The binder covers a stretch of β-strands and an adjoining loop on a DUF2283 domain-containing protein from Actinomycetes. The strands display a mix of hydrophobic, polar and acidic side chains, and the loop includes small residues.

Target sequence, possibly one domain of the protein: MRRGTYDRSADAAYFNISPRINAGEAVRQDVHEIDGRGEVILDFDEDGKLLGVEILGAKCLLRPSTLKQAKRIG

Starting nanobody (VHH) sequence: EVQLVESGGGLVQPGGSLRLSCAASGFTFSNYAMAWYRQAPGKGRELVAGILNNGYTRYADSVKGRFTISRDNAKNTLYLQMNSLRPEDTAVYYCAASSGARSFSVDFADYWGQGTLVTVSS

The two are predicted to dock like this:
Amino acid sequence: MRRGTYDRSADAAYFNISPRINAGEAVRQDVHEIDGRGEVILDFDEDGKLLGVEILGAKCLLRPSTLKQAKRIG
Amino acid sequence: EVQLVESGGGLVQPGGSLRLSCAASGFTFSNYAMAWYRQAPGKGRELVAGILNNGYTRYADSVKGRFTISRDNAKNTLYLQMNSLRPEDTAVYYCAASSGARSFSVDFADYWGQGTLVTVSS
Repeated sequence: MRRGTYDRSADAAYFNISPRINAGEAVRQDVHEIDGRGEVILDFDEDGKLLGVEILGAKCLLRPSTLKQAKRIG
Repeated sequence: EVQLVESGGGLVQPGGSLRLSCAASGFTFSNYAMAWYRQAPGKGRELVAGILNNGYTRYADSVKGRFTISRDNAKNTLYLQMNSLRPEDTAVYYCAASSGARSFSVDFADYWGQGTLVTVSS
């Protein structure tokens, strides 16, 4: 079951698509602003494969139940 | 070997300014999200400001309007301009690099500098 992580101090959540993401692999980011409420960021490797999804402004963009299930960091 | 070396810290009066620099080597700087974190005594590290590869910036609420993050990919250098400094800004400031994954999360930064002390005091 994918739970993701939540950094409370940054209000940022992360959900892996790839089981592992090594240092230097996420070379391209595609940022999608959500009406001033936060951002969804797609992390891609050099071959254009999606590695993971960052959610900035997570309290505004994710359900509380999703945040509660995420591993708390920060 | 990866190195992040911070400089520019020091003692400054309230209302003053400082400019921090972070010189990076040993990795492809332009492929990494960069951030400044700070840690006051007895507290955890907190995000101050971050900047993605594509120039997107994010700031802690407590520093918005006073601090400006920037990067110079040609010089492999990250900057933090700190204006209107307050005593609560006193902390060790750390440069951090993330490979894009969890760009602004303290637990998943790939590399950390050793820190530079900023003291804001009368």

Numbering runs sequentially along each chain and follows no antibody scheme. Every swap is in the binder, and each round is compared with the best design so far. All structures, and all gains, losses and ties, are computed estimates rather than measurements.

## Round 1: S103M/F108G

The starting nanobody cannot be placed reliably on the target, so its contacts are unknown. What comes of S103M/F108G, which lengthens one CDR3 side chain and removes another?

Result: The calculation shows no real preference, and the starting design stays. M103 lies against target Q29 and makes a backbone hydrogen bond to target E54, while G108 finds no lasting partner. These contacts bring no evident benefit.

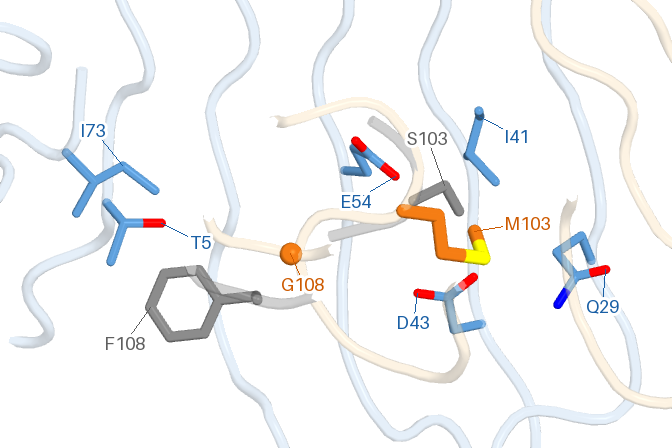
S103M/F108G, with old side chains in gray, new ones in orange and target residues, including Q29, E54 and I73, in blue. These views use one predicted model apiece and draw its polar contacts as dashes; the discussion ignores those that don't recur across predictions.

## Round 2: F108Y

Binder F108 still has no known partner. Does adding a hydroxyl to its ring with F108Y matter?

Result: The swap is predicted to be harmless but no help, and is set aside. Y108 rests on target I73, which apparently is not enough alone.

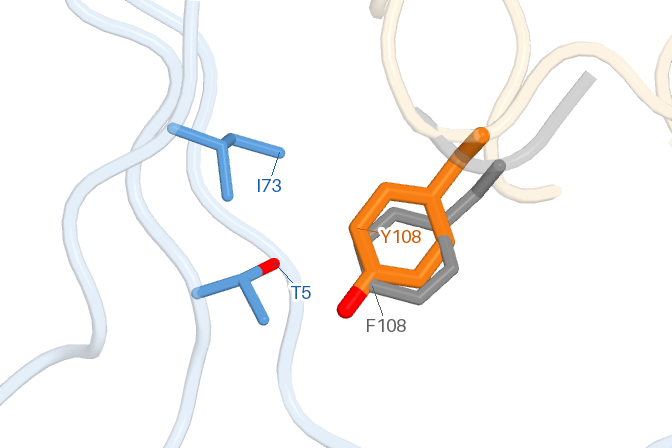
F108Y beside target T5 and I73.

## Round 3: Y56F/F108Y

The contacts of Y56 in CDR2 are likewise unknown. What if it loses its hydroxyl as F108 gains one, in Y56F/F108Y?

Result: The pair is predicted to bind more tightly, and both swaps are kept. F56 settles against target V31, E39 and L56, and Y108 again meets target I73. Since F108Y alone changes little, Y56F makes the difference, at least alongside Y108. A plain phenyl ring probably suits the valine and leucine because it has no hydroxyl to pull out of water.

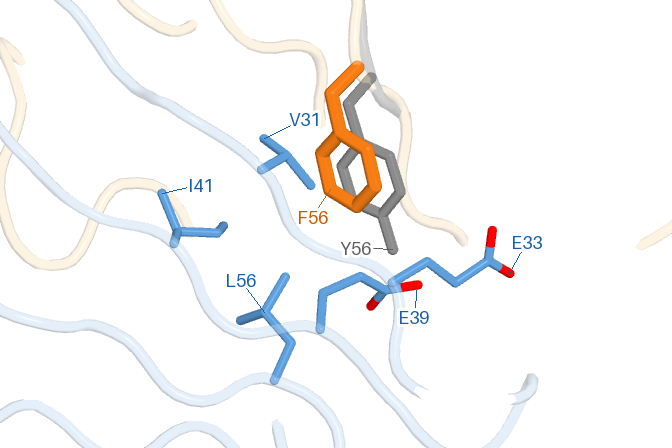
Y56F among target V31, E39, I41 and L56.

## Round 4: S103M/V106A/D107G

In CDR3, S103 grazes target E54, V106 leans on target G74, and D107 hydrogen-bonds to that glycine's backbone. How does S103M/V106A/D107G fare?

Result: The modelled interaction gets stronger, and all three swaps carry forward. A106 only brushes target D7, and M103 and G107 hold no consistent contact. Elsewhere, binder Y32 gains packing and a hydrogen bond at target G24, and binder L52 meets target I41, while binder A101 and R102 let go of target Y14 and T5, respectively. The benefit may come from a resettled interface, and this round cannot assign it to one swap.

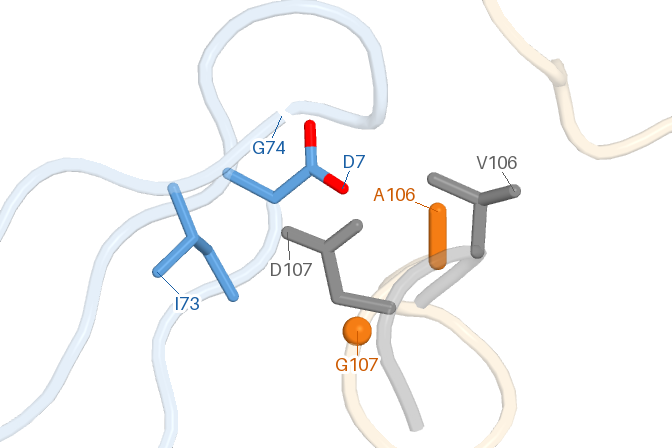
V106A/D107G near target D7, I73 and G74.

## Round 5: N54S/G100L

N54 in CDR2 hydrogen-bonds to the backbone of target Q29, and G100 in CDR3 skims target A26, Q29 and D43. What does N54S/G100L do?

Result: It is strongly disfavored by the calculation and is dropped. No reliable placement remains. Serine may be too short for the hydrogen bond, leucine may crowd the target, or both.

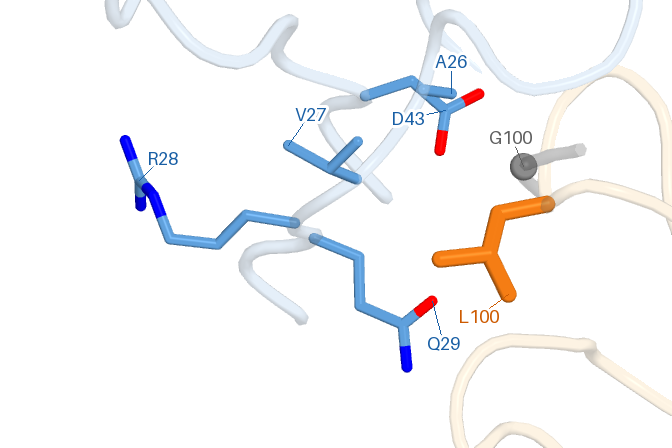
G100L with target A26, V27, Q29 and D43.

## Round 6: N53W/S99F/S105I

N53 in CDR2 hydrogen-bonds to the backbone of target V27. In CDR3, S99 sits on target A23 and bonds to the backbone of target G24, E25 and A26, while S105 touches target D7. What happens with the larger side chains of N53W/S99F/S105I?

Result: The variant is predicted to bind far more weakly, has no dependable pose and is discarded. Phenylalanine cannot reproduce the serine hydroxyl's hydrogen bonds, a plausible cause, though the other swaps may share the blame.

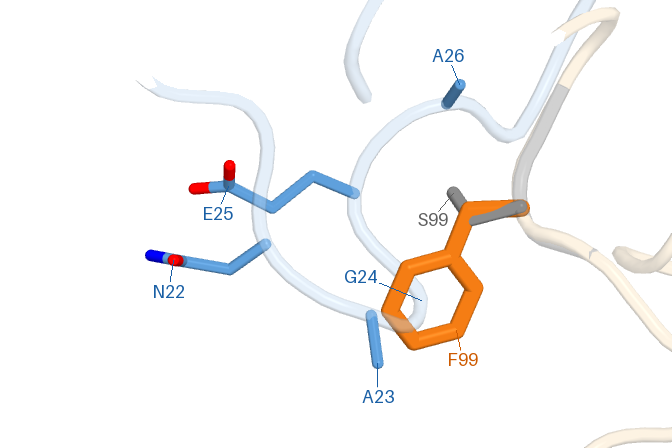
S99F, with the variant laid onto the earlier design's pose, beside target N22 through A26.

## Round 7: F56V/G100F

Binder F56 covers target V31, E39, I41 and L56, whereas binder G100 just reaches target A26, Q29 and D43. What if F56V/G100F takes a ring from one site and adds one at the other?

Result: This is expected to hurt badly, and neither swap is kept. The binder's position becomes uncertain. Valine probably covers less of the hydrophobic patch, and phenylalanine may not fit at position 100.

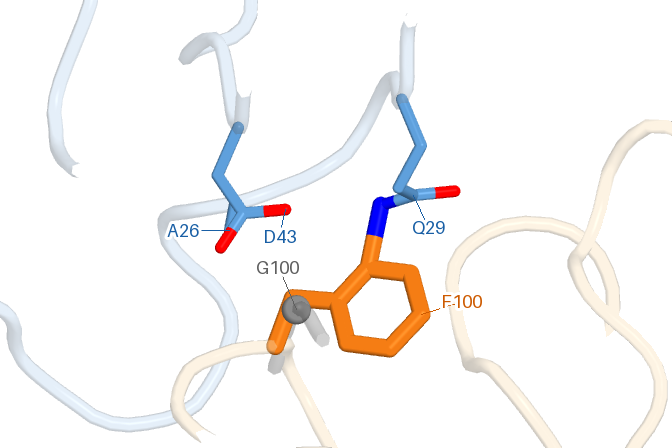
G100F with target A26, Q29 and D43.

## Round 8: G100F/R102W

R102 in CDR3 lies along target Y14 and I21 and hydrogen-bonds to the latter's backbone, close to the lightly engaged binder G100. How do two aromatics, G100F/R102W, perform?

Result: The modelled interaction gets much weaker, with no trustworthy pose, so the best design so far stands. Every variant enlarging G100 has now fared badly, which suggests limited room, but each carries a second swap. Here the loss of arginine could also matter.

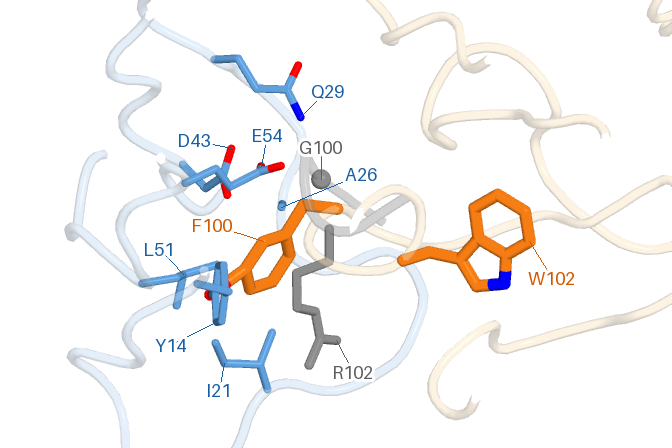
G100F/R102W among target Y14, I21, A26, Q29 and D43.

## Round 9: A106V/G107D

Binder A106 lightly touches target D7, and binder G107 has no regular partner. What follows from restoring the original residues with A106V/G107D?

Result: Predicted binding is essentially unchanged, so A106 and G107 stay. V106 gains packing and a backbone hydrogen bond with target D7, D107 stays free, and binder S99 loses its bond to target E25. Both positions seem tolerant, which points to S103M as the useful swap in round 4. Its contacts do not explain why, and round 1 suggests that any benefit depends on context.

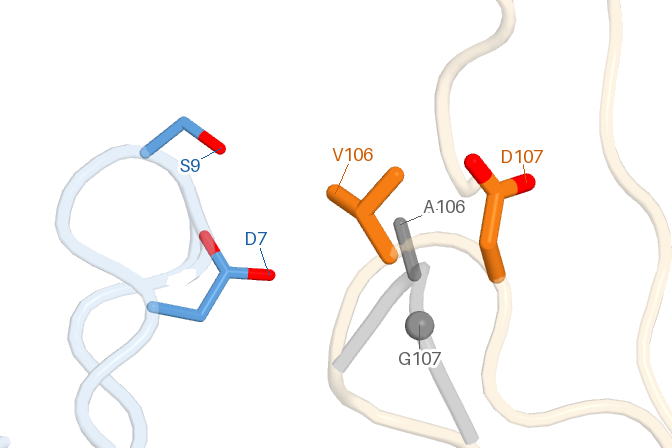
A106V/G107D near target D7 and S9.

## Round 10: G100D

Binder G100 makes only glancing contact with target A26, Q29 and D43. What is the effect of G100D alone?

Result: The swap is predicted to be very harmful and is rejected. D100 makes no lasting contact, binder Y32 and N53 lose hydrogen bonds to the target backbone, and binder F56 leaves target I41. Repulsion from target D43 may contribute, but a need for glycine's small size or flexibility would also fit the leucine and phenylalanine variants.

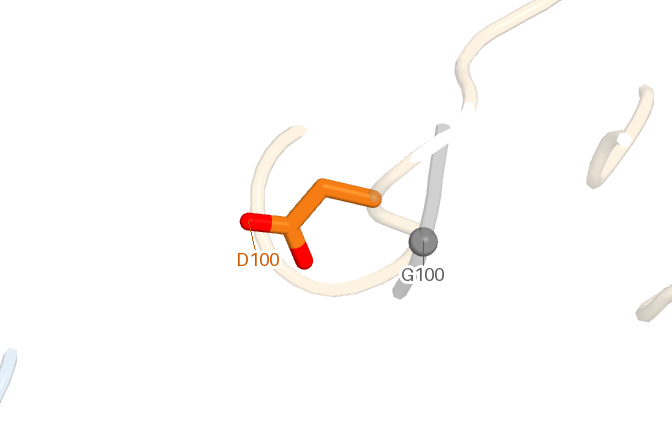
G100D, with the old binder laid onto the new pose and no target residue close enough to draw.

## Round 11: R102G/D110S

Binder R102 engages target Y14 and I21, and D110, late in CDR3, rests on target A23. What does trimming both with R102G/D110S do?

Result: Weaker binding is predicted, and the pair is left behind. G102 only skims target Y14, D43 and E54, and S110 hardly reaches target A23. Binder M103 and F104 gain backbone bonds to target E54, but binder S99 loses its bonds to target E25 and A26. A looser hold on the target loop probably outweighs the gains.

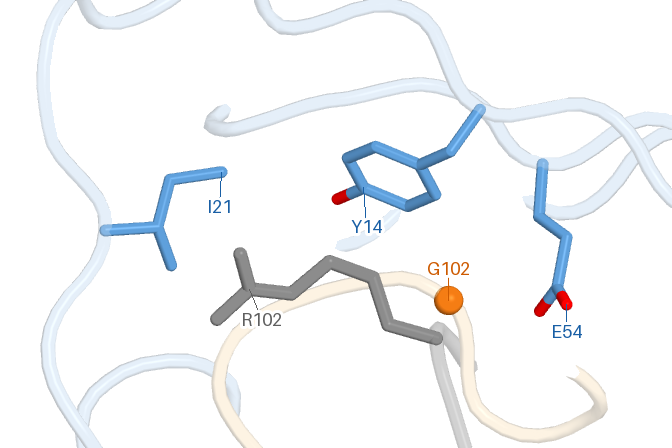
R102G beside target Y14, I21 and E54.

## Round 12: S98A/D110V

S98 in CDR3 has no persistent target contact, while binder D110 meets target A23. How does the less polar S98A/D110V compare?

Result: It is favored by the calculation and becomes the best design so far. A98 stays out of contact and V110 remains on target A23, now joined by binder Y32. Binder S99 adds a bond to the backbone of target N22 and binder N53 packs against target Q29, though binder F104 leaves target E54. Valine plausibly suits alanine's methyl group better than a carboxylate does, but S98A may contribute too.

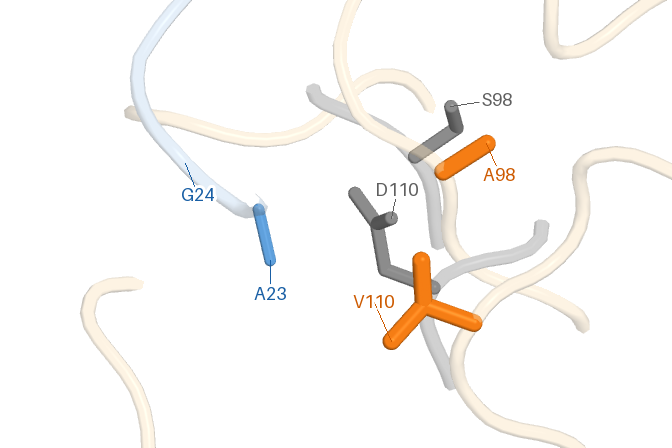
S98A/D110V near target A23 and G24.

## Round 13: A101K/Y108Q

A101 in CDR3 nestles against target I41 and E54, its backbone bonded to target D43. Binder Y108 touches target T5 and I73 and hydrogen-bonds to the threonine. What does A101K/Y108Q bring?

Result: Modelled binding weakens sharply, and both swaps are dropped. K101 lies on target Y14, Q108 has no steady partner, and binder N53 and F56 lose contacts with target Q29 and I41, respectively. Despite the nearby acids, lysine may be too long for alanine's niche, and glutamine lacks tyrosine's broad ring.

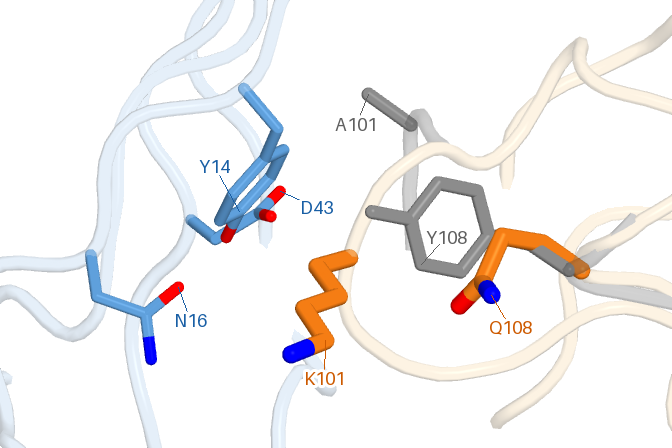
A101K/Y108Q, with the old binder laid onto the new pose, near target Y14, N16 and D43.

## Round 14: N54S

Binder N54 still hydrogen-bonds to the backbone of target Q29. What does N54S do by itself?

Result: It is expected to hurt, so N54 stays. S54 scarcely reaches target Q29, and binder N53 also loses contacts there, although binder R102 gains a bond to target N16. Asparagine's extra reach likely helps anchor CDR2 to this strand. The loss is milder than in round 5, consistent with G100L adding harm there.

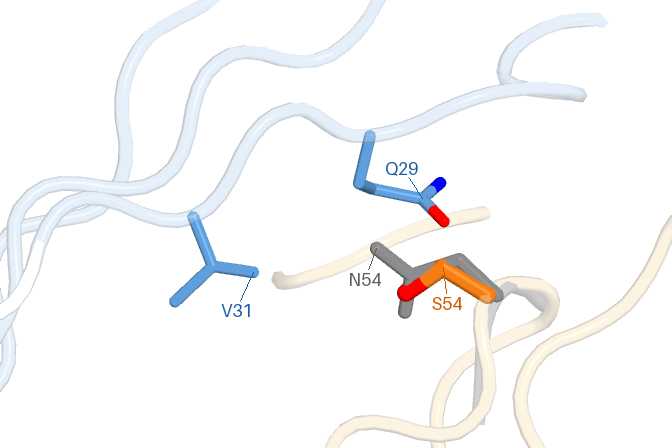
N54S beside target Q29 and V31.

## Round 15: V110I

Binder V110 sits against target A23. Does the extra carbon of V110I change anything?

Result: The swap is predicted to be helpful and is kept. I110 holds the same contact, and binder Y108 now also meets target Y14. Isoleucine may fill the space beside the alanine more fully, though the contacts alone do not establish this.

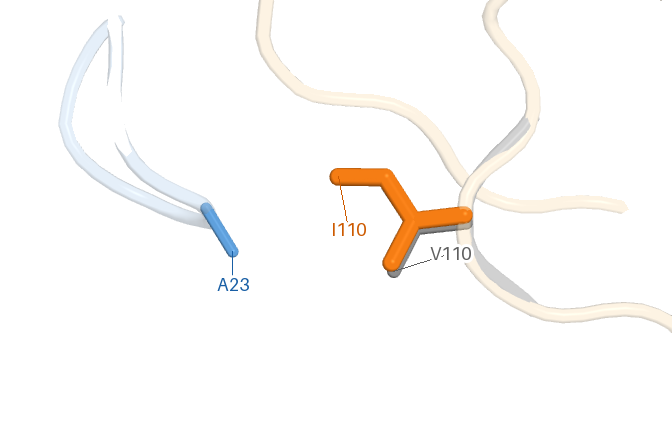
V110I next to target A23.

## Round 16: Y32H/Y108W

Y32 in CDR1 covers target A23 and G24 and bonds to the glycine's backbone. Binder Y108 spans target T5, Y14 and I73, with a hydrogen bond to the threonine. How do the different rings of Y32H/Y108W fare?

Result: The calculation heavily disfavors them, and both tyrosines stay. H32 loses steady contact, W108 only grazes target T5 and I73, and binder N53 loses contacts with target V27 and Q29. Tyrosine's shape and hydroxyl probably matter at one or both sites.

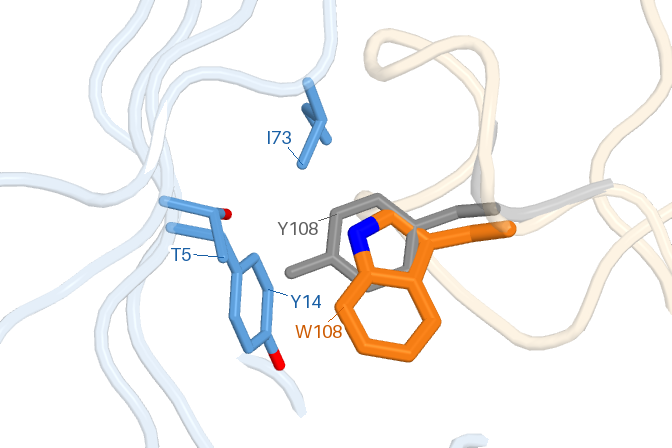
Y108W with target T5, Y14 and I73.

## What this target wants

The best design overall comes from round 15 and carries Y56F/S98A/S103M/V106A/D107G/F108Y/D110I. It is predicted to bind far more tightly than the start, with moderate confidence in the modelled interface.

Final sequence: EVQLVESGGGLVQPGGSLRLSCAASGFTFSNYAMAWYRQAPGKGRELVAGILNNGFTRYADSVKGRFTISRDNAKNTLYLQMNSLRPEDTAVYYCAAASGARMFSAGYAIYWGQGTLVTVSS

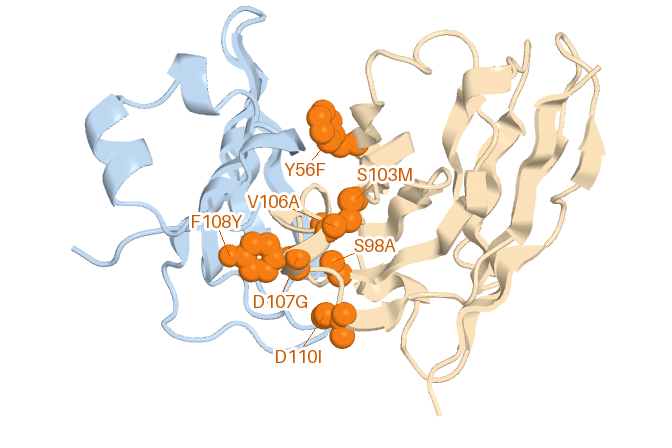
The whole final complex, with the target pale blue, the binder pale orange and side chains that differ from the start as orange spheres.

At the target loop from I21 to A26, the predictions favor hydrogen bonds to the backbone from a small S99, an aromatic Y32 and a long R102, plus a branched hydrophobic residue at binder position 110 against target A23. On the strands, they favor asparagines at binder positions 53 and 54 around target Q29, a nonpolar ring at binder position 56 over target V31, I41 and L56, and tyrosine at binder position 108 by target T5 and Y14.

Within CDR3, they favor keeping G100 and A101 small and appear to prefer methionine at 103, while 106 and 107 tolerate both pairs tried. They most clearly disfavor replacing G100 or shortening N54. Variants that enlarge S99 or A101, trim F56 or R102, or replace Y32 and Y108 are also disfavored, though that evidence comes from combined swaps.